Target, a DUF6457 domain-containing protein from Actinomyces: MAKEHADETEKMEQMRRWVCAVSTELQIDPGLLAAHEKELLALISTVAHGPSRPGAPMTAFLVGYAVASSGRDADDVITQVRELASSWS

Starting antibody Fv: VH: DVQLVESGGGLVQPGGSRKLSCSASGFQFSNFGMHWVRQAPEKGLEWVAYIRSVRKKKYYADTVKGRFTISRDDPKNTLFLQMTSLRSEDTAMYYCVRKGGRGGFSYMDFWGQGTTLTVSS VL: DIVMTQATSSVPVTPGESVSISCRSSKSLLKSDGNTYLYWFLQRPGQSPQLLIYRASNRASGVPDRFSGSGSGTAFTLTISRLEAEDVGVYYCMQSLEKPYTFGAGTKLELK

Structure prediction before any mutation:
Amino acid sequence: MAKEHADETEKMEQMRRWVCAVSTELQIDPGLLAAHEKELLALISTVAHGPSRPGAPMTAFLVGYAVASSGRDADDVITQVRELASSWS
Amino acid sequence: DVQLVESGGGLVQPGGSRKLSCSASGFQFSNFGMHWVRQAPEKGLEWVAYIRSVRKKKYYADTVKGRFTISRDDPKNTLFLQMTSLRSEDTAMYYCVRKGGRGGFSYMDFWGQGTTLTVSS
Amino acid sequence: DIVMTQATSSVPVTPGESVSISCRSSKSLLKSDGNTYLYWFLQRPGQSPQLLIYRASNRASGVPDRFSGSGSGTAFTLTISRLEAEDVGVYYCMQSLEKPYTFGAGTKLELK
């Protein structure tokens, strides 16, 4: 339905406004998260529906830490963790 | 300090083969995607190939697809470009290039000194 | 393929002045994520290229603040304020929006 699509678009725009505000507060370039939004959301969904729902936000934190400390491409870190989550029994 | 040192260039006849190497130091090589970029006086800068740090997925410019193979040996901090069926238009300085730090947000942030390949009779 | 055009091939310069270098792309480099995938490189005489600006306007590590990038969509400018002698060389723009990644032909800054 057009209303459900509009509601999903609204939720995503609200999310983007919020994370932009957080990025600004922390003096982080908001383009960094924006460039990896799709891949990160896919990872979090995979973790929440597989290994652990409460582990999903913790996983996001660990990904961010690994990226910052190593300088690795965020999509590469996300790919690595997504493979771990997908193989988790 | 980041260093990228290319080797293996030189003179090769058309139709010949050559393998270029790039030795990396000063960063965790296995964490970064790597490019080859070449520069010829008449053609300028041309992207050649890219290899991811994860799954080692490889990408090529159409001009080299089927003739060149990019590869990496992470334990030895070495990037390779295997070239076959070389043509005169492959004559160039070949640069080893790191995809970029800052979470991959910057791009082509460190370049090696280059190695010259000359394809001539 | 996205064509990157640097219309000016050479600009004579004098230390201390400000200079601007232009680049145009055949397609908008603004992606739906809000990022603009445009980069500037400097190749000094006898050296390999060096990243100056990423995502149109961000200075790479160690790049002096006299270098600034601007522009959007398909038109971009690199500005060097209070130019120094070591700033001579060839300046290239590049896009990473889509493969193959492509470069402009370069704009050479040389001392008058």
């Amino acid at each position: 339905m057009a209303k459900e699509h509009a509601d999903e678009t609204e939720k995503m725009e609200q999310m983007r406004r919020w994370v932009c505000a957080v990025s600004t507060e922390l003096q982080i370039d908001p383009g960094l998260l924006a460039a990896h939004e799709k891949e990160l959301l896919a990872l979090i969904s995979t973790v929440a529906h597989g290994p652990s729902r409460p582990g999903a936000p913790m996983t996001a934190f660990l990904v961010g830490y690994a990226v910052a400390s190593s300088g690795r491409d965020a999509d590469d870190v996300i790919t690595q963790v997504r493979e771990l989550a997908s193989s988790w029994s | 300090d980041v260093q990228l040192v290319e080797s293996g260039g030189g003179l090769v006849q058309p139709g010949g083969s050559r393998k270029l190497s790039c030795s990396a130091s000063g960063f965790q090589f296995s964490n970064f995607g790597m490019h080859w970029v070449r520069q010829a006086p008449e053609k300028g800068l041309e992207w050649v190939a890219y290899i991811r740090s994860v799954r080692k997925k490889k990408y090529y410019a159409d001009t080299v697809k089927g003739r060149f193979t990019i590869s990496r040996d992470d334990p030895k901090n070495t990037l390779f470009l295997q070239m076959t069926s070389l043509r005169s238009e492959d004559t160039a300085m070949y640069y080893c290039v790191r995809k970029g730090g800052r979470g991959g947000f910057s791009y082509m942030d460190f370049w090696g000194q280059g190695t010259t390949l000359t394809v001539s009779s | 393929d996205i064509v990157m055009t640097q219309a000016t091939s050479s600009v004579p310069v004098t230390p201390g002045e400000s200079v601007s270098i232009s680049c145009r792309s055949s397609k908008s480099l603004l992606k739906s994520d809000g990022n603009t995938y445009l980069y500037w490189f400097l190749q000094r005489p006898g050296q390999s290229p060096q990243l100056l600006i990423y995502r149109a306007s961000n200075r790479a590590s160690g790049v002096p603040d006299r270098f600034s990038g601007s522009g959007s969509g398909t038109a971009f400018t690199l500005t060097i304020s209070r130019l120094e002698a070591e700033d001579v060389g060839v300046y290239y723009c590049m896009q990473s929006l889509e493969k193959p990644y492509t470069f402009g032909a370069g704009t050479k800054l040389e001392l008058k």

The site comprised two helical surfaces of the target and their adjoining loops. On one side, the Gly71–Asp73 loop led into a helix bearing Asp76, Thr79 and Glu83, and this largely acidic stretch faced the VH loops. On the other, Asp29 through Ala35 met VH Phe105 and CDR-L1 and CDR-L2 of VL.

Numbering is sequential along each chain, and residues without a VH or VL label belong to the target. All structures and binding effects here are model predictions, and experiments might show something different.

## Round 1: VL N35R

VL N35R scored far below the starting design, the first parent. In CDR-L1, VL Asn35 had rested against Gly31 and hydrogen-bonded to its backbone. With arginine, no reliable complex emerged, perhaps because a long, charged side chain could not fit so close to the helix.

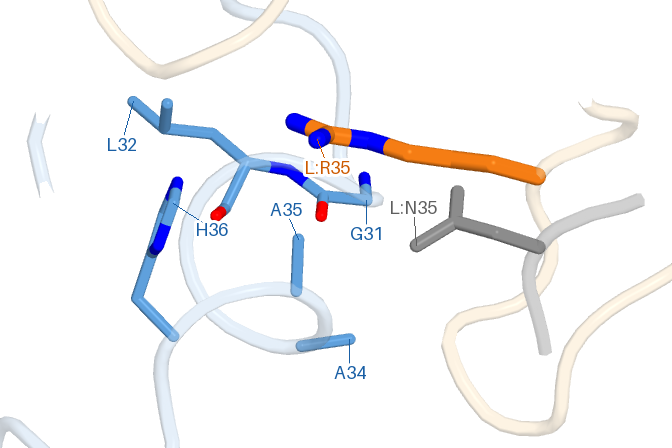
VL N35R near target Gly31, Ala34 and Ala35, with the old side chain gray, the new one orange and the target's residues blue. These views use one predicted model apiece and draw its polar contacts as dashes; a bond that most other predictions lack is treated as absent in the text.

## Round 2: VH R52N

VH R52N was predicted to be neutral and was not kept. VH Arg52, in CDR-H2, had formed a salt bridge with Asp76 and a hydrogen bond to Thr79, whereas asparagine only grazed Asp76. New contacts may have compensated: VH Val54 with Gln80, VH Gly101 with Gly71, and VH Ser106 with Asp73.

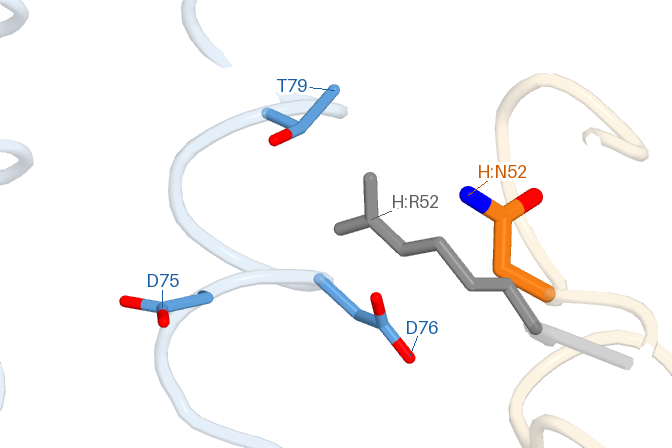
VH R52N beside target Asp75, Asp76 and Thr79.

## Round 3: VH G101Y

The VH G101Y swap scored below the parent. VH Gly101, in CDR-H3, had lain just within reach of Gly71, and the tyrosine variant could not be placed on the target with confidence. A ring may have been too much for this part of the loop.

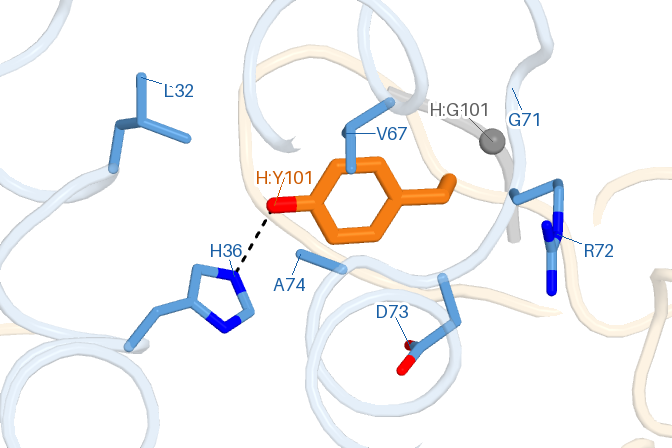
VH G101Y amid target Leu32, His36, Val67 and Gly71 to Ala74.

## Round 4: VH K99R

VH K99R was predicted to be beneficial and became the parent. Both side chains formed a salt bridge with Asp73 from the base of CDR-H3, but arginine's flat guanidinium can engage a carboxylate in more ways and may have seated the loop better. Consistent with that, VH Gly101 gained a backbone hydrogen bond with Gly71, VH Phe32 packed against Arg72, and VH Arg55 reached Thr79.

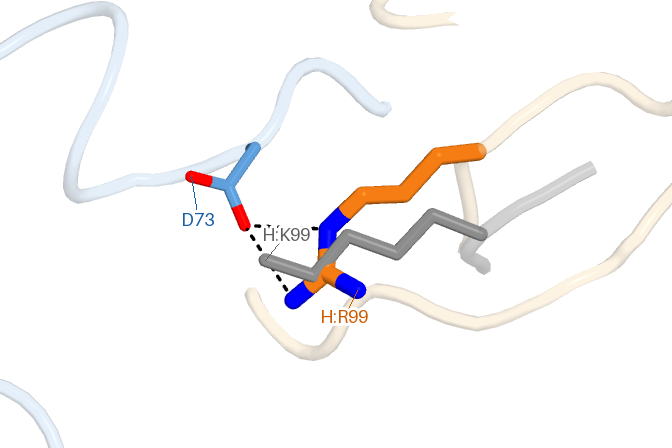
VH K99R next to target Asp73.

## Round 5: VH G101D

With VH G101D, the design scored far below the parent. Aspartate kept the backbone bond with Gly71, packed against Arg72 and Asp73, and bonded to the Ala74 backbone. However, it also set a negative charge beside Asp73, a likely source of repulsion. VH Ser106 lost its hydrogen bond to Asp73, VH Arg55 left Thr79, and VH Phe105 traded Asp29 for Ala35.

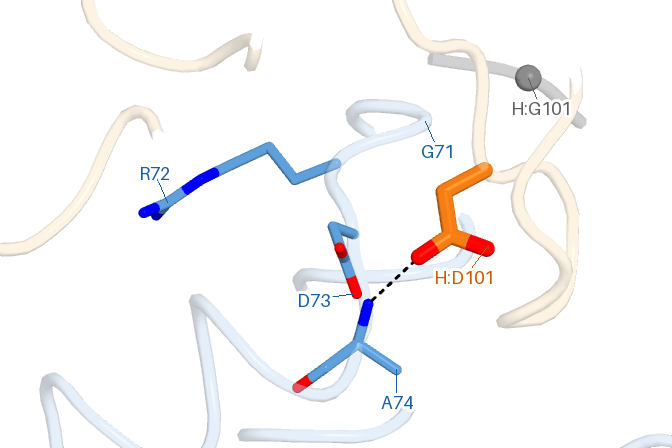
VH G101D beside target Gly71, Arg72, Asp73 and Ala74.

## Round 6: VH G101T

VH G101T was predicted to be strongly deleterious. Threonine retained the backbone bond, packed against Gly71, and added hydrogen bonds to the backbones of Gly71 and Arg72, so the contacts did not explain the drop. With aromatic, acidic and small polar residues all faring poorly, the loop probably depended on glycine's size or backbone freedom.

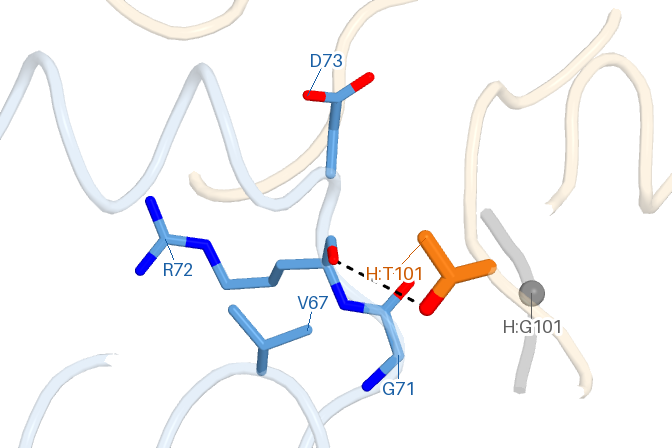
VH G101T near target Val67, Gly71, Arg72 and Asp73.

## Round 7: VH F32Q

Making VH F32Q left the design scoring far below the parent. The CDR-H1 phenylalanine had lain against Gly71 and Arg72, and glutamine gave no dependable pose. A flat ring suits the exposed backbone at a glycine, and a flexible amide was presumably a poor substitute.

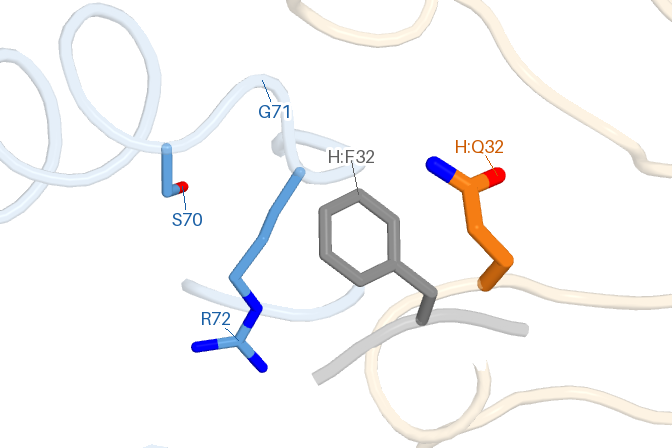
VH F32Q facing target Ser70, Gly71 and Arg72.

## Round 8: VH K57E

VH K57E scored above the parent and was carried forward. Neither residue at this CDR-H2 position held a steady contact with the target, and the only change was the loss of the hydrogen bond from VH Ser106 to Asp73. The contacts left the gain unexplained, though glutamate might have eased charge repulsion within this very basic loop.

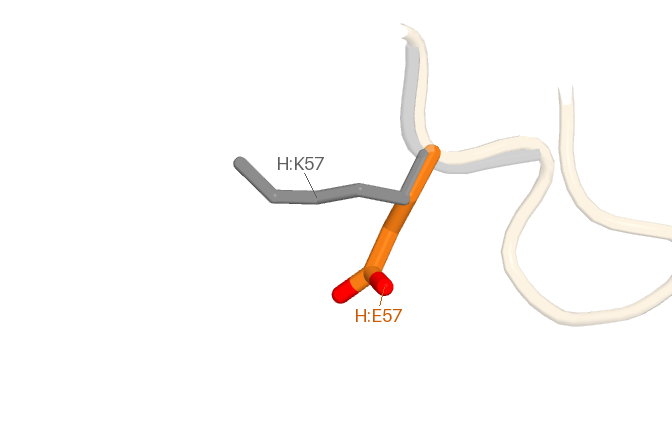
VH K57E, with no target residue close enough to be drawn.

## Round 9: VH G33P

The prediction for VH G33P was deleterious. Glycine had brushed Asp76, and proline brushed Asp73 as well. VH Ser106 regained its bond to Asp73, but VH Asn31 lost a backbone hydrogen bond to Arg72 and VH Arg55 came off Thr79. Proline's rigid backbone may have displaced CDR-H1.

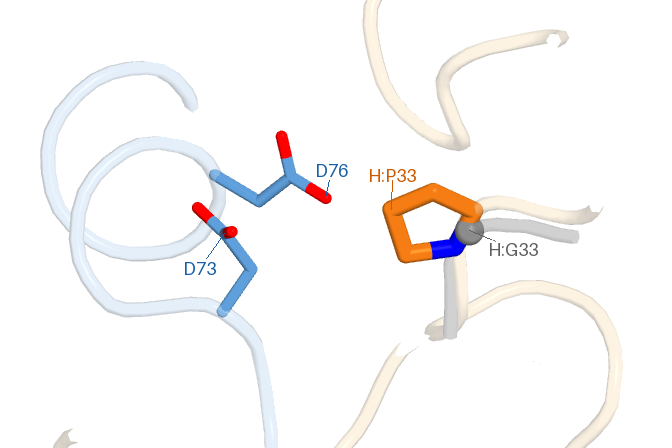
VH G33P near target Asp73 and Asp76.

## Round 10: VH R52Y

VH R52Y scored far below the parent. Arginine had bridged to Asp76 and hydrogen-bonded to Thr79 and the Asp75 backbone, while tyrosine yielded no convincing complex. Since asparagine had been tolerated in an earlier parent, the bulky, rigid ring was a likelier cause than the lost charge alone.

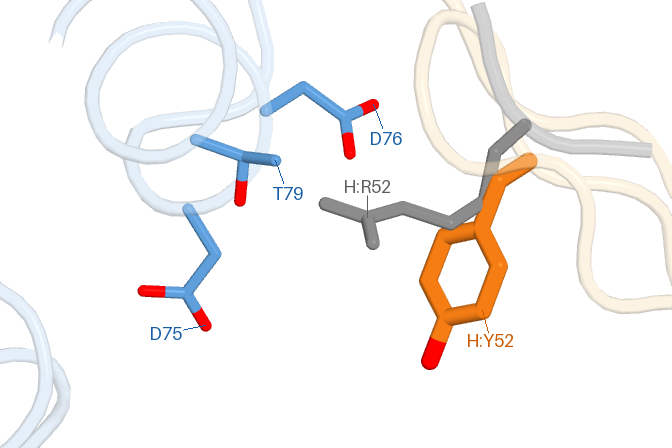
VH R52Y beside target Asp75, Asp76 and Thr79.

## Round 11: VL L97V

VL L97V scored about level with the parent, which stayed in place. This CDR-L3 position made no lasting target contact with either side chain, so shortening it apparently mattered little.

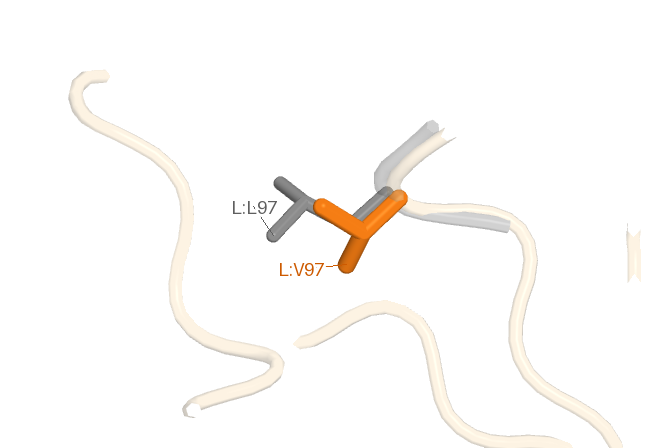
VL L97V, too far from the target for any of its residues to be drawn.

## Round 12: VH N31W, VL A56V and VL A60L

Together, VH N31W, VL A56V and VL A60L were predicted to be beneficial, and all three entered the parent. In CDR-H1, VH Asn31 had packed against Arg72 and made a backbone hydrogen bond to it. Tryptophan gave up that bond but covered both Ser70 and Arg72, a plausible setting for a broad ring. The two CDR-L2 positions made no steady target contact before or after. No swap was tested alone, so none could be given the credit.

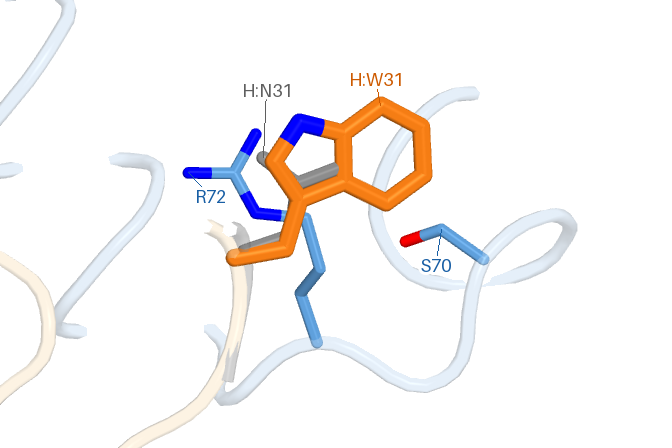
VH N31W against target Ser70 and Arg72.

## Round 13: VL N58Y

VL N58Y came out neutral in the prediction and was dropped. The CDR-L2 asparagine had only skimmed Asp29, whereas tyrosine packed against it and formed a hydrogen bond. Asp29 already paired with VL Arg55, so another partner may have added little.

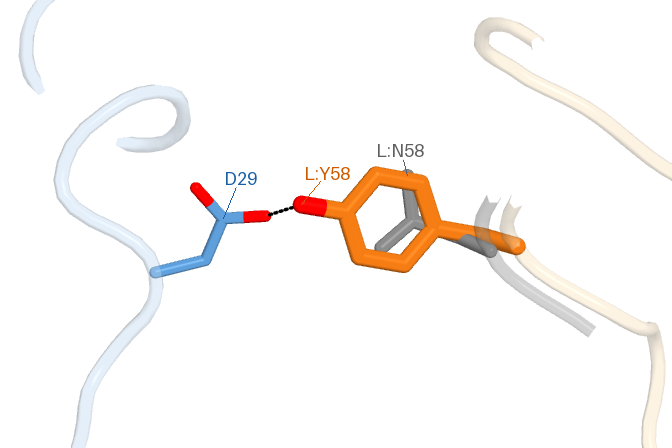
VL N58Y next to target Asp29.

## Round 14: VL L97V

Repeated on the newer parent, VL L97V was again predicted to be neutral and was left out. As before, neither leucine nor valine engaged the target steadily.

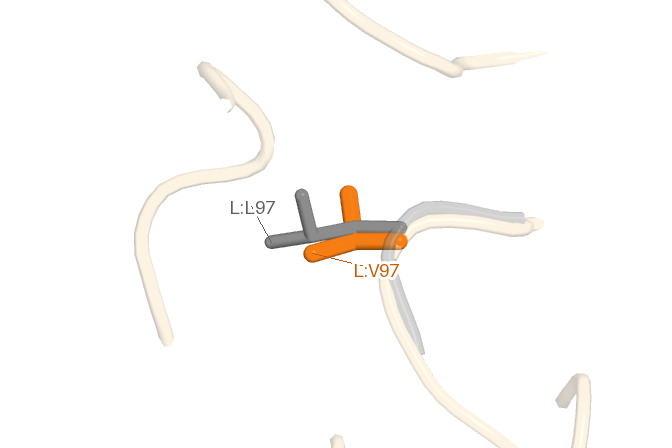
VL L97V, with no target residues near enough to show.

## Round 15: VH V54T, G103N and S106R

The combination of VH V54T, G103N and S106R scored far below the parent. VH Thr54 packed against Asp76 and Thr79 as valine had, and VH Asn103, like glycine, scarcely reached Leu32. VH Arg106 replaced serine's hydrogen bond to Asp73 with salt bridges to Asp73 and Asp75, while VH Phe105 picked up Ala35. These favorable-looking contacts did not account for the result. Losing a CDR-H3 glycine or crowding VH Arg99 were possible causes, but neither was isolated.

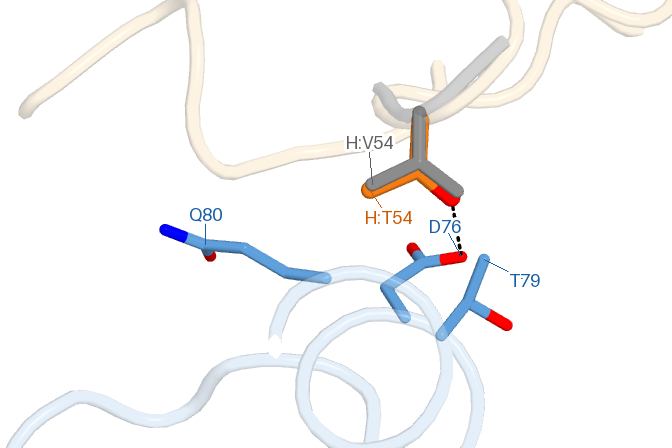
VH V54T near target Asp76, Thr79 and Gln80.

## Round 16: VH G101S, VH G104A and VL Y37F

VH G101S, VH G104A and VL Y37F were jointly predicted to be strongly deleterious. VH Ser101 kept glycine's backbone bond and added bonds to the Gly71 and Arg72 backbones. VH Ala104 packed against Leu32 and made a backbone bond to His36, where glycine had touched only lightly. VL Phe37 lost tyrosine's faint contact with Ala35. Elsewhere, VH Phe105 gained Ala35 as VL Asp33 lost it, and VH Ser106 stopped packing against Asp73. The result fitted the earlier sensitivity of VH Gly101, though any of the swaps could have contributed.

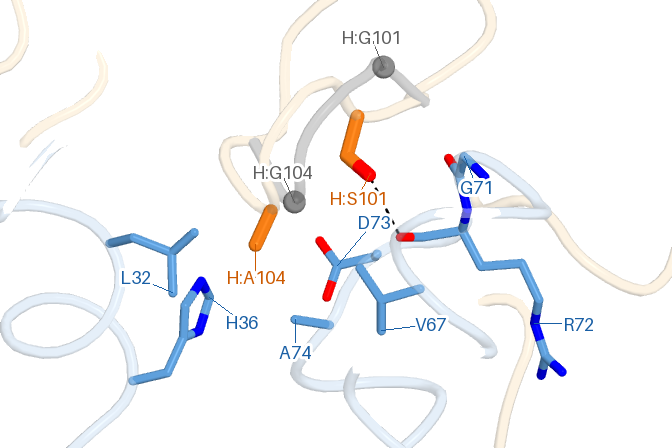
VH G104A and G101S among target Leu32, His36, Val67 and Gly71 to Ala74.

## Round 17: VH R99G

VH R99G scored below the parent. Glycine removed the salt bridge to Asp73 and offered no steady contact in its place. VH Phe105 shifted from Asp29 to Ala35, and new bonds joined VH Arg52 to the Asp75 backbone and VH Gly104 to the Ala74 backbone. These apparently could not replace the charge pair.

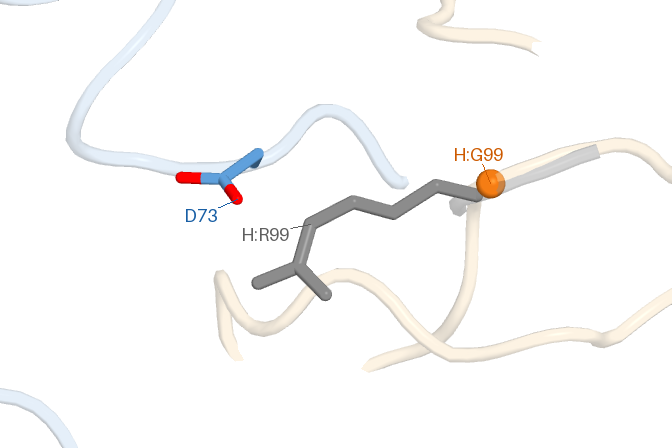
VH R99G beside target Asp73.

## Round 18: VH V54R, G101H and G103V

Combining VH V54R, G101H and G103V was predicted to be highly deleterious. VH Arg54 left valine's place on Asp76 and Thr79 to pack against Gln80 and bridge to Glu83. VH His101 kept the Gly71 backbone bond and added contacts across Val67, Gly71 and Arg72. VH Val103 lost the light touch on Leu32, and VH Phe105 lost Asp29. The effects could not be separated, but replacing two CDR-H3 glycines may have distorted the loop.

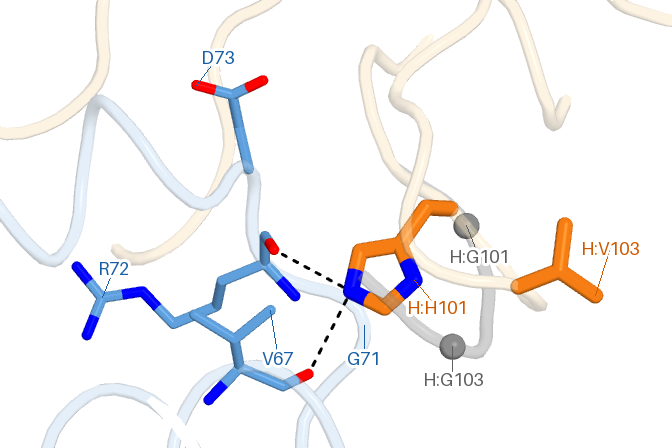
VH G101H and G103V near target Val67, Gly71, Arg72 and Asp73.

## The best design and what the target favors

The best design, from round 12, carried VH N31W, K57E and K99R with VL A56V and A60L. It scored far above the start, and its predicted interface was moderately confident.

Final sequence: VH: DVQLVESGGGLVQPGGSRKLSCSASGFQFSWFGMHWVRQAPEKGLEWVAYIRSVRKEKYYADTVKGRFTISRDDPKNTLFLQMTSLRSEDTAMYYCVRRGGRGGFSYMDFWGQGTTLTVSS VL: DIVMTQATSSVPVTPGESVSISCRSSKSLLKSDGNTYLYWFLQRPGQSPQLLIYRVSNRLSGVPDRFSGSGSGTAFTLTISRLEAEDVGVYYCMQSLEKPYTFGAGTKLELK

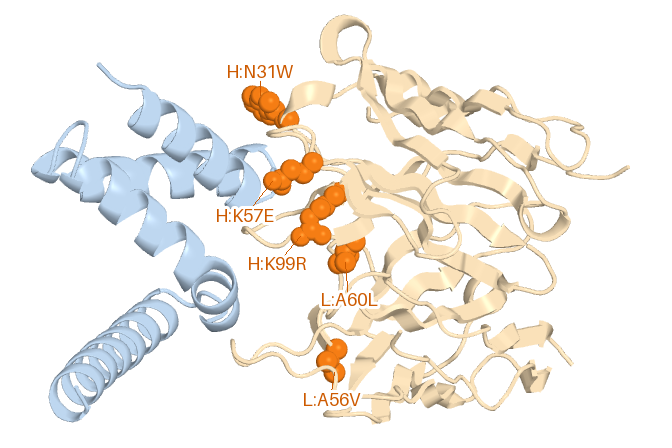
The whole final complex, with the target pale blue, the binder pale orange and the side chains that differ from the start as orange spheres.

The predictions favored a positive charge at VH 99 facing Asp73, with arginine preferred to lysine or glycine. They also favored aromatic cover for Ser70 to Arg72, from VH Phe32 and possibly VH Trp31, and the compact VL Asn35 against Gly31. VH Glu57 was preferred to lysine despite making no steady contact.

The rest of the modelled interface rested on VH Arg52, Ser53, Val54 and Arg55 along the Asp76–Glu83 helix, VH Ser106 at Asp73, VH Phe105 over Asp29, Gly31 and Leu32, VL Asp33 at Ala34 and Ala35, and VL Arg55 at Asp29. Most of these were never varied alone, and VH 52 tolerated asparagine.

Above all, the predictions favored keeping glycine at VH 101, where every replacement, alone or in combination, scored below its parent even when it added contacts. They also argued against proline at VH 33, tyrosine at VH 52, glutamine at VH 32 and arginine at VL 35.